The target is elongation factor P from Spirochaetota.

Target sequence: MIKAGAIEKGHCLLIKGDPYLVTEREFVNPGKGAAFSRVKLKNLKTGQVLKETIKTSETVEEADVYDRQVQYLYQDGEAVHVMDTDTYEQFEVPMAGLEEKLQYIKEGETYTLVIWNEQPIDIKLPTKIVYEVTEAPDAVKGDTVTGATKMVTIETGVQVKVPIFIKTGERIMVNTETGEYVERVNS

Starting binder: GESPEQRRLRRELREVLEEMARSKNRKARRVAKMLMEILKKPLTKEQLKYLLRFARRLMRKFQ

Predicted starting complex, target first:
Amino acid sequence: MIKAGAIEKGHCLLIKGDPYLVTEREFVNPGKGAAFSRVKLKNLKTGQVLKETIKTSETVEEADVYDRQVQYLYQDGEAVHVMDTDTYEQFEVPMAGLEEKLQYIKEGETYTLVIWNEQPIDIKLPTKIVYEVTEAPDAVKGDTVTGATKMVTIETGVQVKVPIFIKTGERIMVNTETGEYVERVNS
Amino acid sequence: GESPEQRRLRRELREVLEEMARSKNRKARRVAKMLMEILKKPLTKEQLKYLLRFARRLMRKFQ
């Protein structure tokens, strides 16, 4: 239990049985009437956003949410399997609802696993990750169009639209939220 | 260093990983290679227990 006046960005609250992350917080002390907290909340299971106004003297239940730093092991048709980088405890992250982000997981990166009630509910990827290009078609000789693009395959098997000058074996930075090429990375 | 129990767990884990490295399943072979690299580090008894339990479970899954 936490008083609303003590709520801060980064706290996790249990509201109607779901875990919510406080993403924004404003303390309001009017010259007349009770002080209150305005909070912007994100449902950690659904991603839905909620805004609440709560008197600072009221209490709210905290959600038992914690993070683990994990590395990728493998995936099957139902889940991505990860391992805590310190304890080596293993977790299964269900693919349902996470398919788009999970296609960008690779070896060599550390991810943040979000756990609620001892169950993985989300995995956070860095917004930008560097990938090796494993297959790139050759550029057409004589192509003079500035900004021409082509599709390449990165080490995870995902296809990414890139400038035509990108070659197999090069490293590129990709935005894991949009799937877009950001820049070529010199080794 | 290691206690007798840690040495026993490490030996058992290595045996499972060596069998897993010969698996027909590519995922099992890749995970075995990864865990072999981890096995080169100093590891606590609890870390070895987590790894051994995982390796045995994975072997049963990919038989």

All structures and effects on binding described here are computed estimates that have not been tested by experiment.

Would the binder's L35M/L43F mutant be predicted to bind less well than the starting design? Yes, less well, so the start remains the current lead. In the binder's second helix, Leu35 rests against target Met83, a contact methionine does not hold. Loop residue 43 meets target Tyr88 as either leucine or phenylalanine, but binder Gln47 loses its contacts nearby. A new hydrogen bond from binder Tyr50 to the target's Gln90 backbone apparently does not compensate.

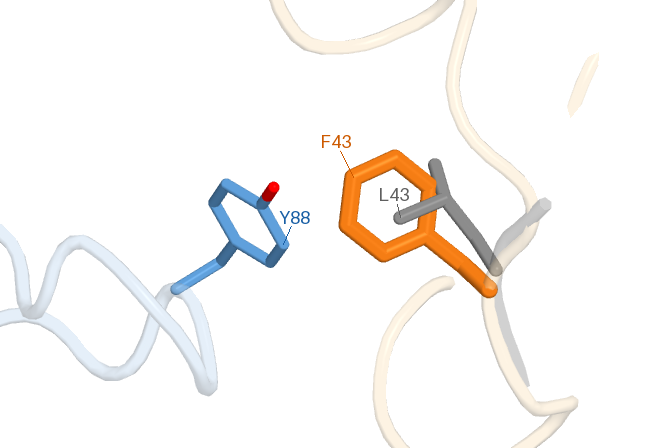
L43F beside target Tyr88, with the old binder laid onto the new pose, the old side chain in gray, the new one in orange and the target in blue. Throughout, dashed lines are the polar contacts of just the one model drawn; the text follows the consensus of the predictions, so the two can differ.

Does R30N/K61Y reduce predicted binding to the target? Yes, it reduces it, and the current lead stays. Binder Arg30, in the second helix, forms a salt bridge with target Glu107, while Lys61, in the third, forms one with target Asp76. Removing both positive charges at once may be the cost, but the mutant has no reliable modeled placement from which to read new contacts.

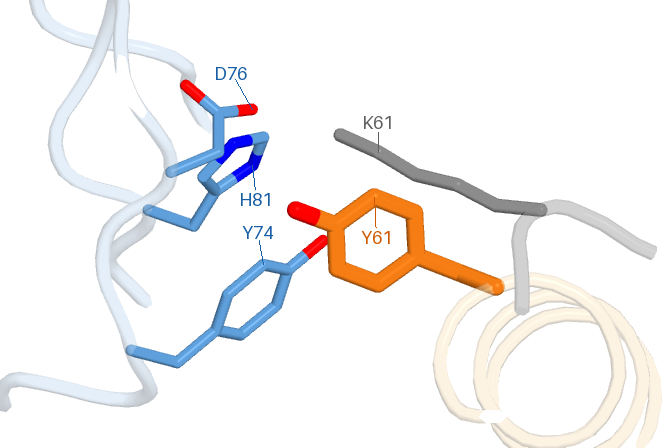
K61Y near target Tyr74, Asp76 and His81.

Does M34I/Y50N make the binder bind better in the model? Yes, binding goes up, and this mutant becomes the current lead. Ile34, in the second helix, keeps methionine's contact with target Leu73 but no longer touches Glu107. In the third helix, Tyr50 lay against target Tyr88 and Glu89; Asn50 still meets Tyr88 and adds a hydrogen bond to the Thr87 backbone. A small polar group may suit this exposed backbone, though either edit could supply the gain.

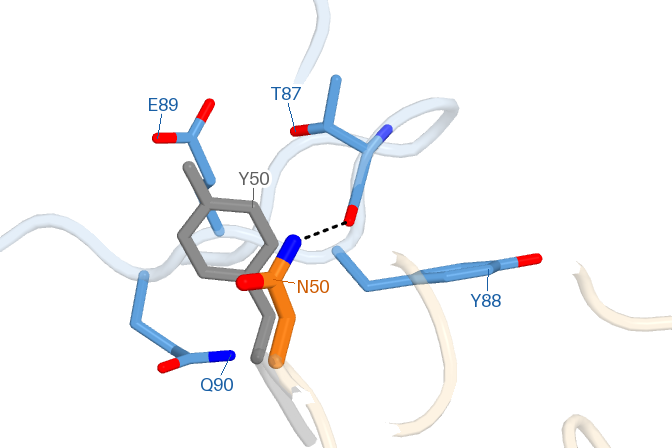
Y50N near target Thr87, Tyr88, Glu89 and Gln90.

Would L35V/N50S be expected to bind less well than the current lead? No, about as well, and it is not adopted. The shorter Val35 loses leucine's contact with target Met83. Ser50 trades asparagine's contacts for a hydrogen bond to the target's Tyr88 backbone, suggesting that another small polar residue can serve here.

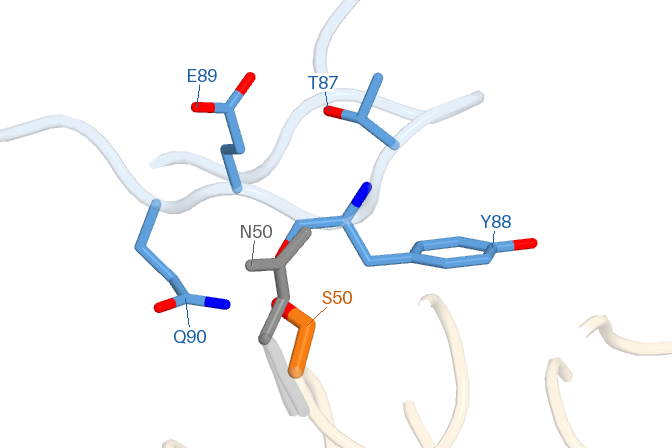
N50S near target Thr87, Tyr88, Glu89 and Gln90.

Does E18R/N50F weaken modeled binding? Yes, it weakens it, so both edits are dropped. Position 18, in the binder's first helix, makes no lasting target contact with either charge. Phe50 cannot replace asparagine's hydrogen bond to the target's Thr87 backbone and only grazes Thr87, Tyr88 and Gln90, making it the likelier cause.

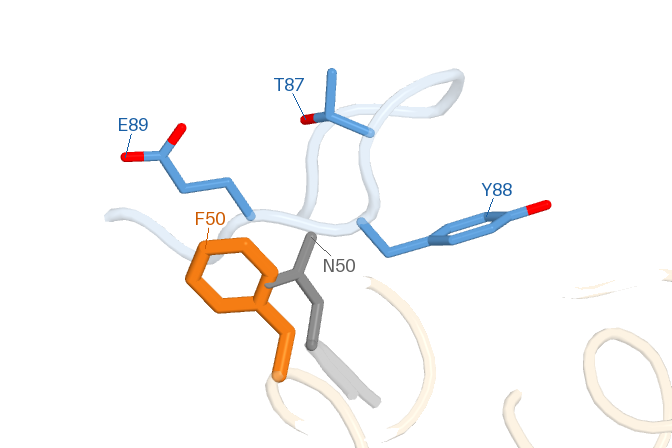
N50F near target Thr87, Tyr88 and Glu89.

Does K27M/L58Y improve predicted binding? No, it stays about the same, as does the current lead. Met27, in the second helix, keeps lysine's contact with target Tyr74 but lacks its hydrogen bond to the Gln75 backbone. Position 58, in the third helix, touches Tyr74 as leucine or tyrosine, and binder Phe54 now joins in. Continued cover of that ring may explain why little changes.

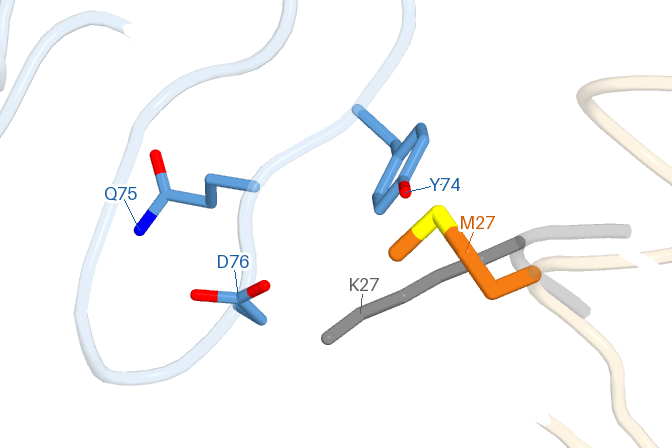
K27M near target Tyr74, Gln75 and Asp76.

Would V31T/L51F be expected to bind less well than the current lead? Yes, far less well, and it is rejected. Val31, in the second helix, sits against target Tyr74, whereas the similarly sized but polar Thr31 touches Leu73 instead. In the third helix, Phe51 keeps leucine's contact with target Tyr88 and also reaches Met83. Added polarity or added bulk could upset this hydrophobic patch, though the contacts alone do not explain so large a loss.

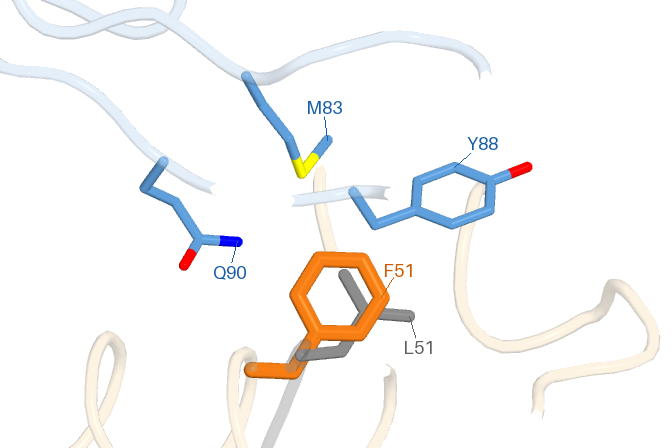
L51F near target Met83, Tyr88 and Gln90.

Does V31W/N50M reduce computed binding? Yes, sharply, and the current lead is kept. The mutant cannot be placed on the target with confidence. Tryptophan may be too large for the space binder Val31 fills beside target Tyr74, and methionine lacks the amide with which Asn50 can bond to the target's backbone.

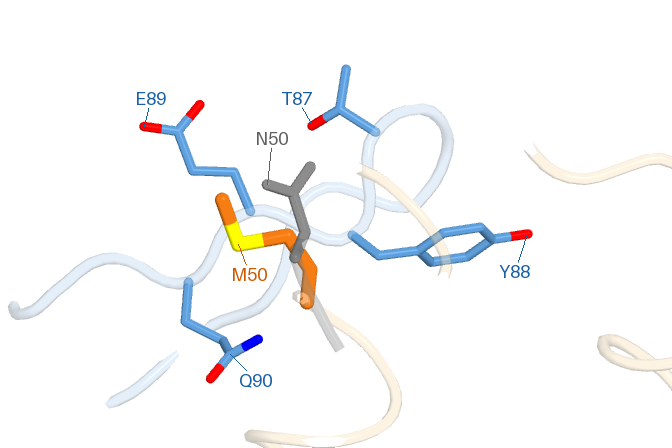
N50M near target Thr87, Tyr88, Glu89 and Gln90.

Does V31A/Q47R make for a better binder in the model? No, it binds much worse and is set aside. Ala31 loses valine's contact with target Tyr74. Arg47, in the third helix, preserves both glutamine's hydrogen bond to the target's Asp86 backbone and its contact with Tyr88, although binder Asn50 loses its bond to Thr87. Suspicion falls mainly on position 31, where alanine probably leaves a gap.

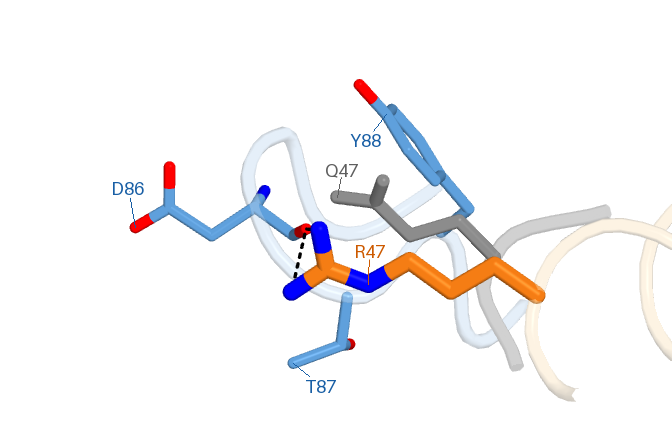
Q47R near target Asp86, Thr87 and Tyr88.

Would K27N/R30V be predicted to bind less well than the current lead? No, it would bind better, and it takes over as the current lead. Asn27 stays against target Tyr74 without lysine's bond to the Gln75 backbone. Val30 gives up the salt bridge to target Glu107 and merely brushes that residue and Leu73. Binder Asn50 now bonds to the target's Tyr88 backbone, but the contacts offer no clear explanation for the gain.

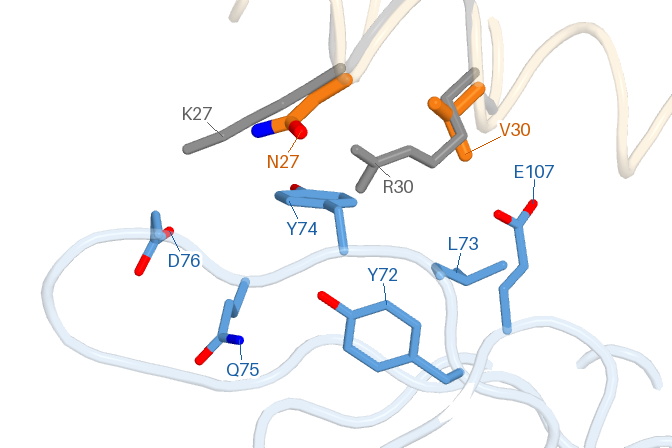
K27N/R30V near target Tyr72, Leu73, Tyr74, Gln75, Asp76 and Glu107.

Does K45V/N50F lower predicted binding? Yes, it lowers it, and neither edit is kept. Position 45, in the third helix, has no stable target contact before or after. Phe50 lies against target Tyr88 and Gln90 but forfeits asparagine's bond to the Tyr88 backbone. Phenylalanine has now accompanied a loss with two different partner edits, which points to position 50.

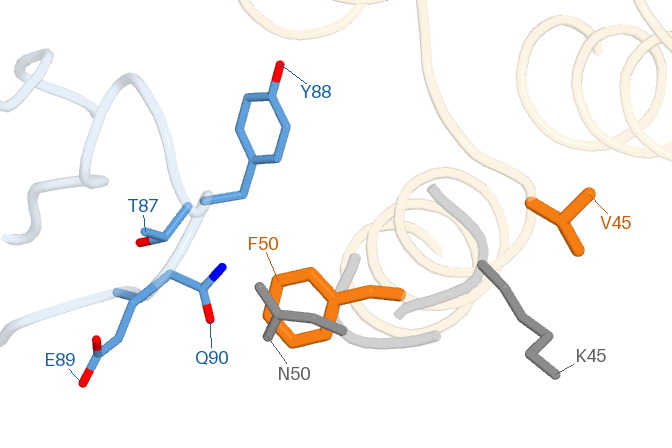
N50F/K45V with target Thr87, Tyr88, Glu89 and Gln90.

Does N27K/N50Y strengthen modeled binding? No, it binds worse, so both asparagines stay. Lys27 recovers its bond to the target's Gln75 backbone. Tyr50 replaces asparagine's bond to the Tyr88 backbone with packing along target Tyr88, Glu89 and Gln90 and hydrogen bonds to Gln90. However, binder Val31 leaves target Tyr74, and Gln47 loses its bond to Asp86. The new contacts may come at the expense of the wider fit.

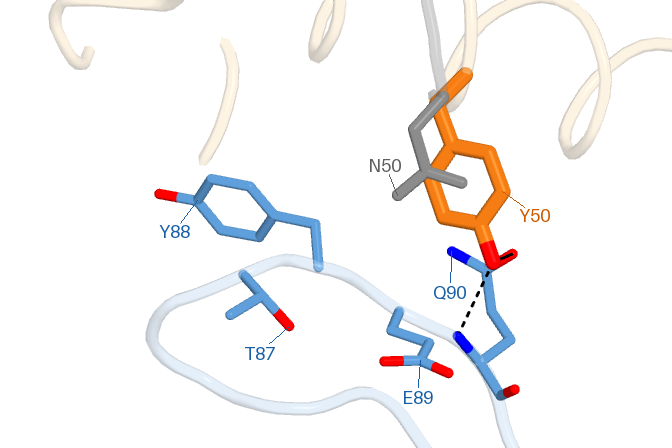
N50Y near target Thr87, Tyr88, Glu89 and Gln90.

Would L51R/K61W be expected to bind less well than the current lead? Yes, much less well, and it is discarded. No dependable binding arrangement emerges. Arginine puts a charge where binder Leu51 makes hydrophobic contact with target Tyr88, and tryptophan removes the amine through which Lys61 engages target Tyr74 and Asp76. Either could be damaging.

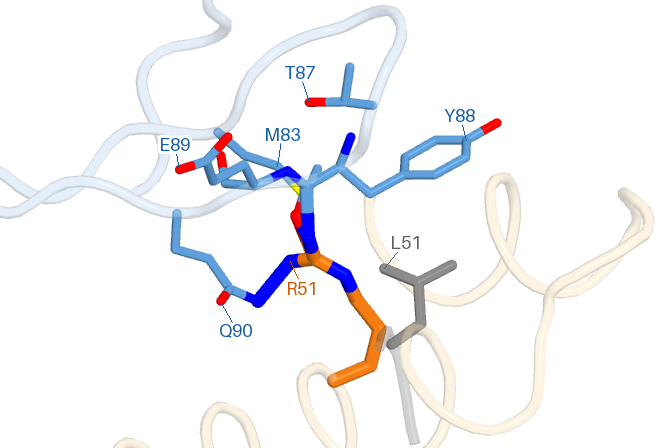
L51R near target Met83, Thr87, Tyr88, Glu89 and Gln90.

Does V31Y/I38Y reduce predicted binding? Yes, greatly, leaving the current lead in place. Tyr31 still meets target Tyr74 and bonds to the Leu73 backbone. Tyr38, further along the second helix, keeps isoleucine's contact with target Tyr88, touches Met83 and bonds to Gln71. Yet binder Asn27, Ile34 and Leu35 all lose their packing, as though the two rings prop the helix away from the target.

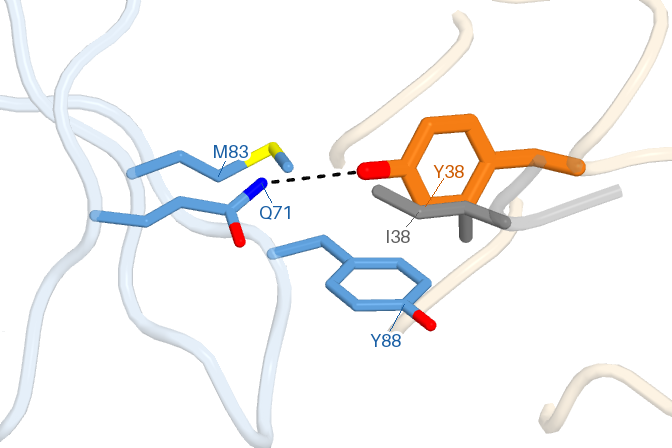
I38Y near target Gln71, Met83 and Tyr88.

Does N27S/R57G increase computed binding? No, it is about the same, and the edits are not carried forward. Ser27 touches target Tyr74 as asparagine does, while binder Val31 shifts from Tyr74 to Leu73. Arg57, in the third helix, only skims target Gln90, so glycine probably has little to lose at the interface.

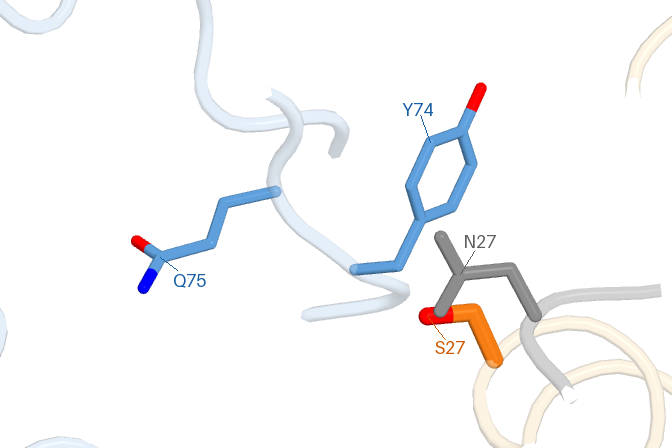
N27S near target Tyr74 and Gln75.

Would L35V/Q47W be predicted to bind less well than the current lead? Yes, less well, so it is dropped. Val35 again loses target Met83, which binder Leu51 and Phe54 now touch. Trp47 lies against target Thr87 and Tyr88 without glutamine's bond to the Asp86 backbone. Since L35V was tolerated alongside N50S, the bulky tryptophan is the likelier culprit.

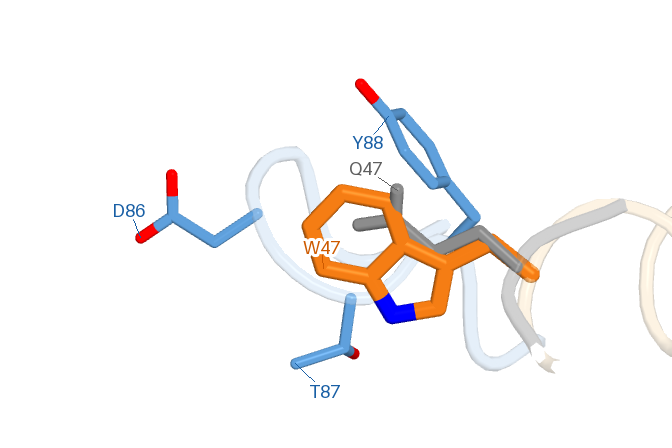
Q47W near target Asp86, Thr87 and Tyr88.

Does V30R/Q47V weaken predicted binding? No, it strengthens it, making this mutant the current lead. Arg30 replaces valine's glancing contacts with a restored salt bridge to target Glu107. Val47 keeps the contact with target Tyr88 but gives up the Asp86 backbone bond, and binder Leu51 loses Tyr88. The charge pair and a compact hydrophobic residue beside the ring may both help, but their effects cannot be separated.

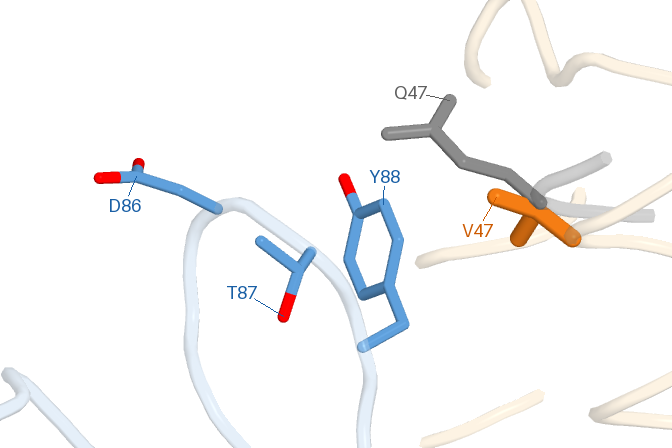
Q47V near target Asp86, Thr87 and Tyr88.

Does V31F/I38W make the binder bind better in the model? No, it binds far worse, and the current lead stands. Binder Val31 fits against target Tyr74, and Ile38 against Met83 and Tyr88. With large rings at both positions, the complex has no trustworthy arrangement, plausibly because they crowd the same helix face as in V31Y/I38Y.

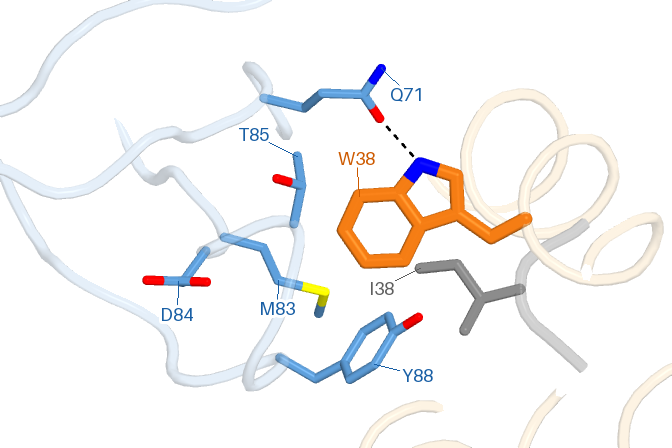
I38W near target Gln71, Met83, Asp84, Thr85 and Tyr88.

The best design overall carries K27N/M34I/Q47V/Y50N, with Arg30 restored. Its interface is modeled with confidence, and it is predicted to bind far better than the start.

Final binder: GESPEQRRLRRELREVLEEMARSKNRNARRVAKILMEILKKPLTKEVLKNLLRFARRLMRKFQ

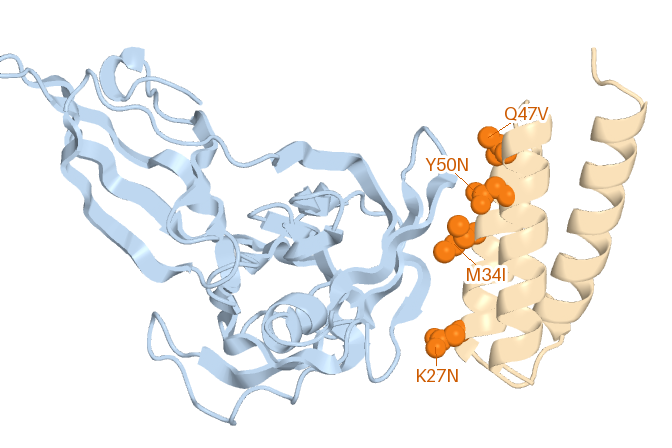
The final complex, with the target in pale blue, the binder in pale orange and side chains that differ from the start as orange spheres.

The predictions favor a binder whose second and third helices fit closely over the target's hydrophobic strand residues. Binder Val31, Leu58 and Phe62 cover target Tyr74, while Ile34 and Phe54 meet Leu73. Leu35 and Ile38 rest on target Met83, and Ile38, Leu43 and Val47 gather around Tyr88. Valine looks especially important at 31, since every mutant replacing it fares far worse, though always with a second edit.

Around that core, the models favor positive charges at binder positions 30 and 61 for target Glu107 and Asp76, although the Arg30 bridge is not indispensable. Small polar residues suit 27 and 50, even though Asn50 shows no steady contact in the final model. They argue against rings at 31, 38 and 50, tryptophan at 47, and replacing Leu51 or Lys61. Extra contacts appear to be of little value when they displace the packing already in place.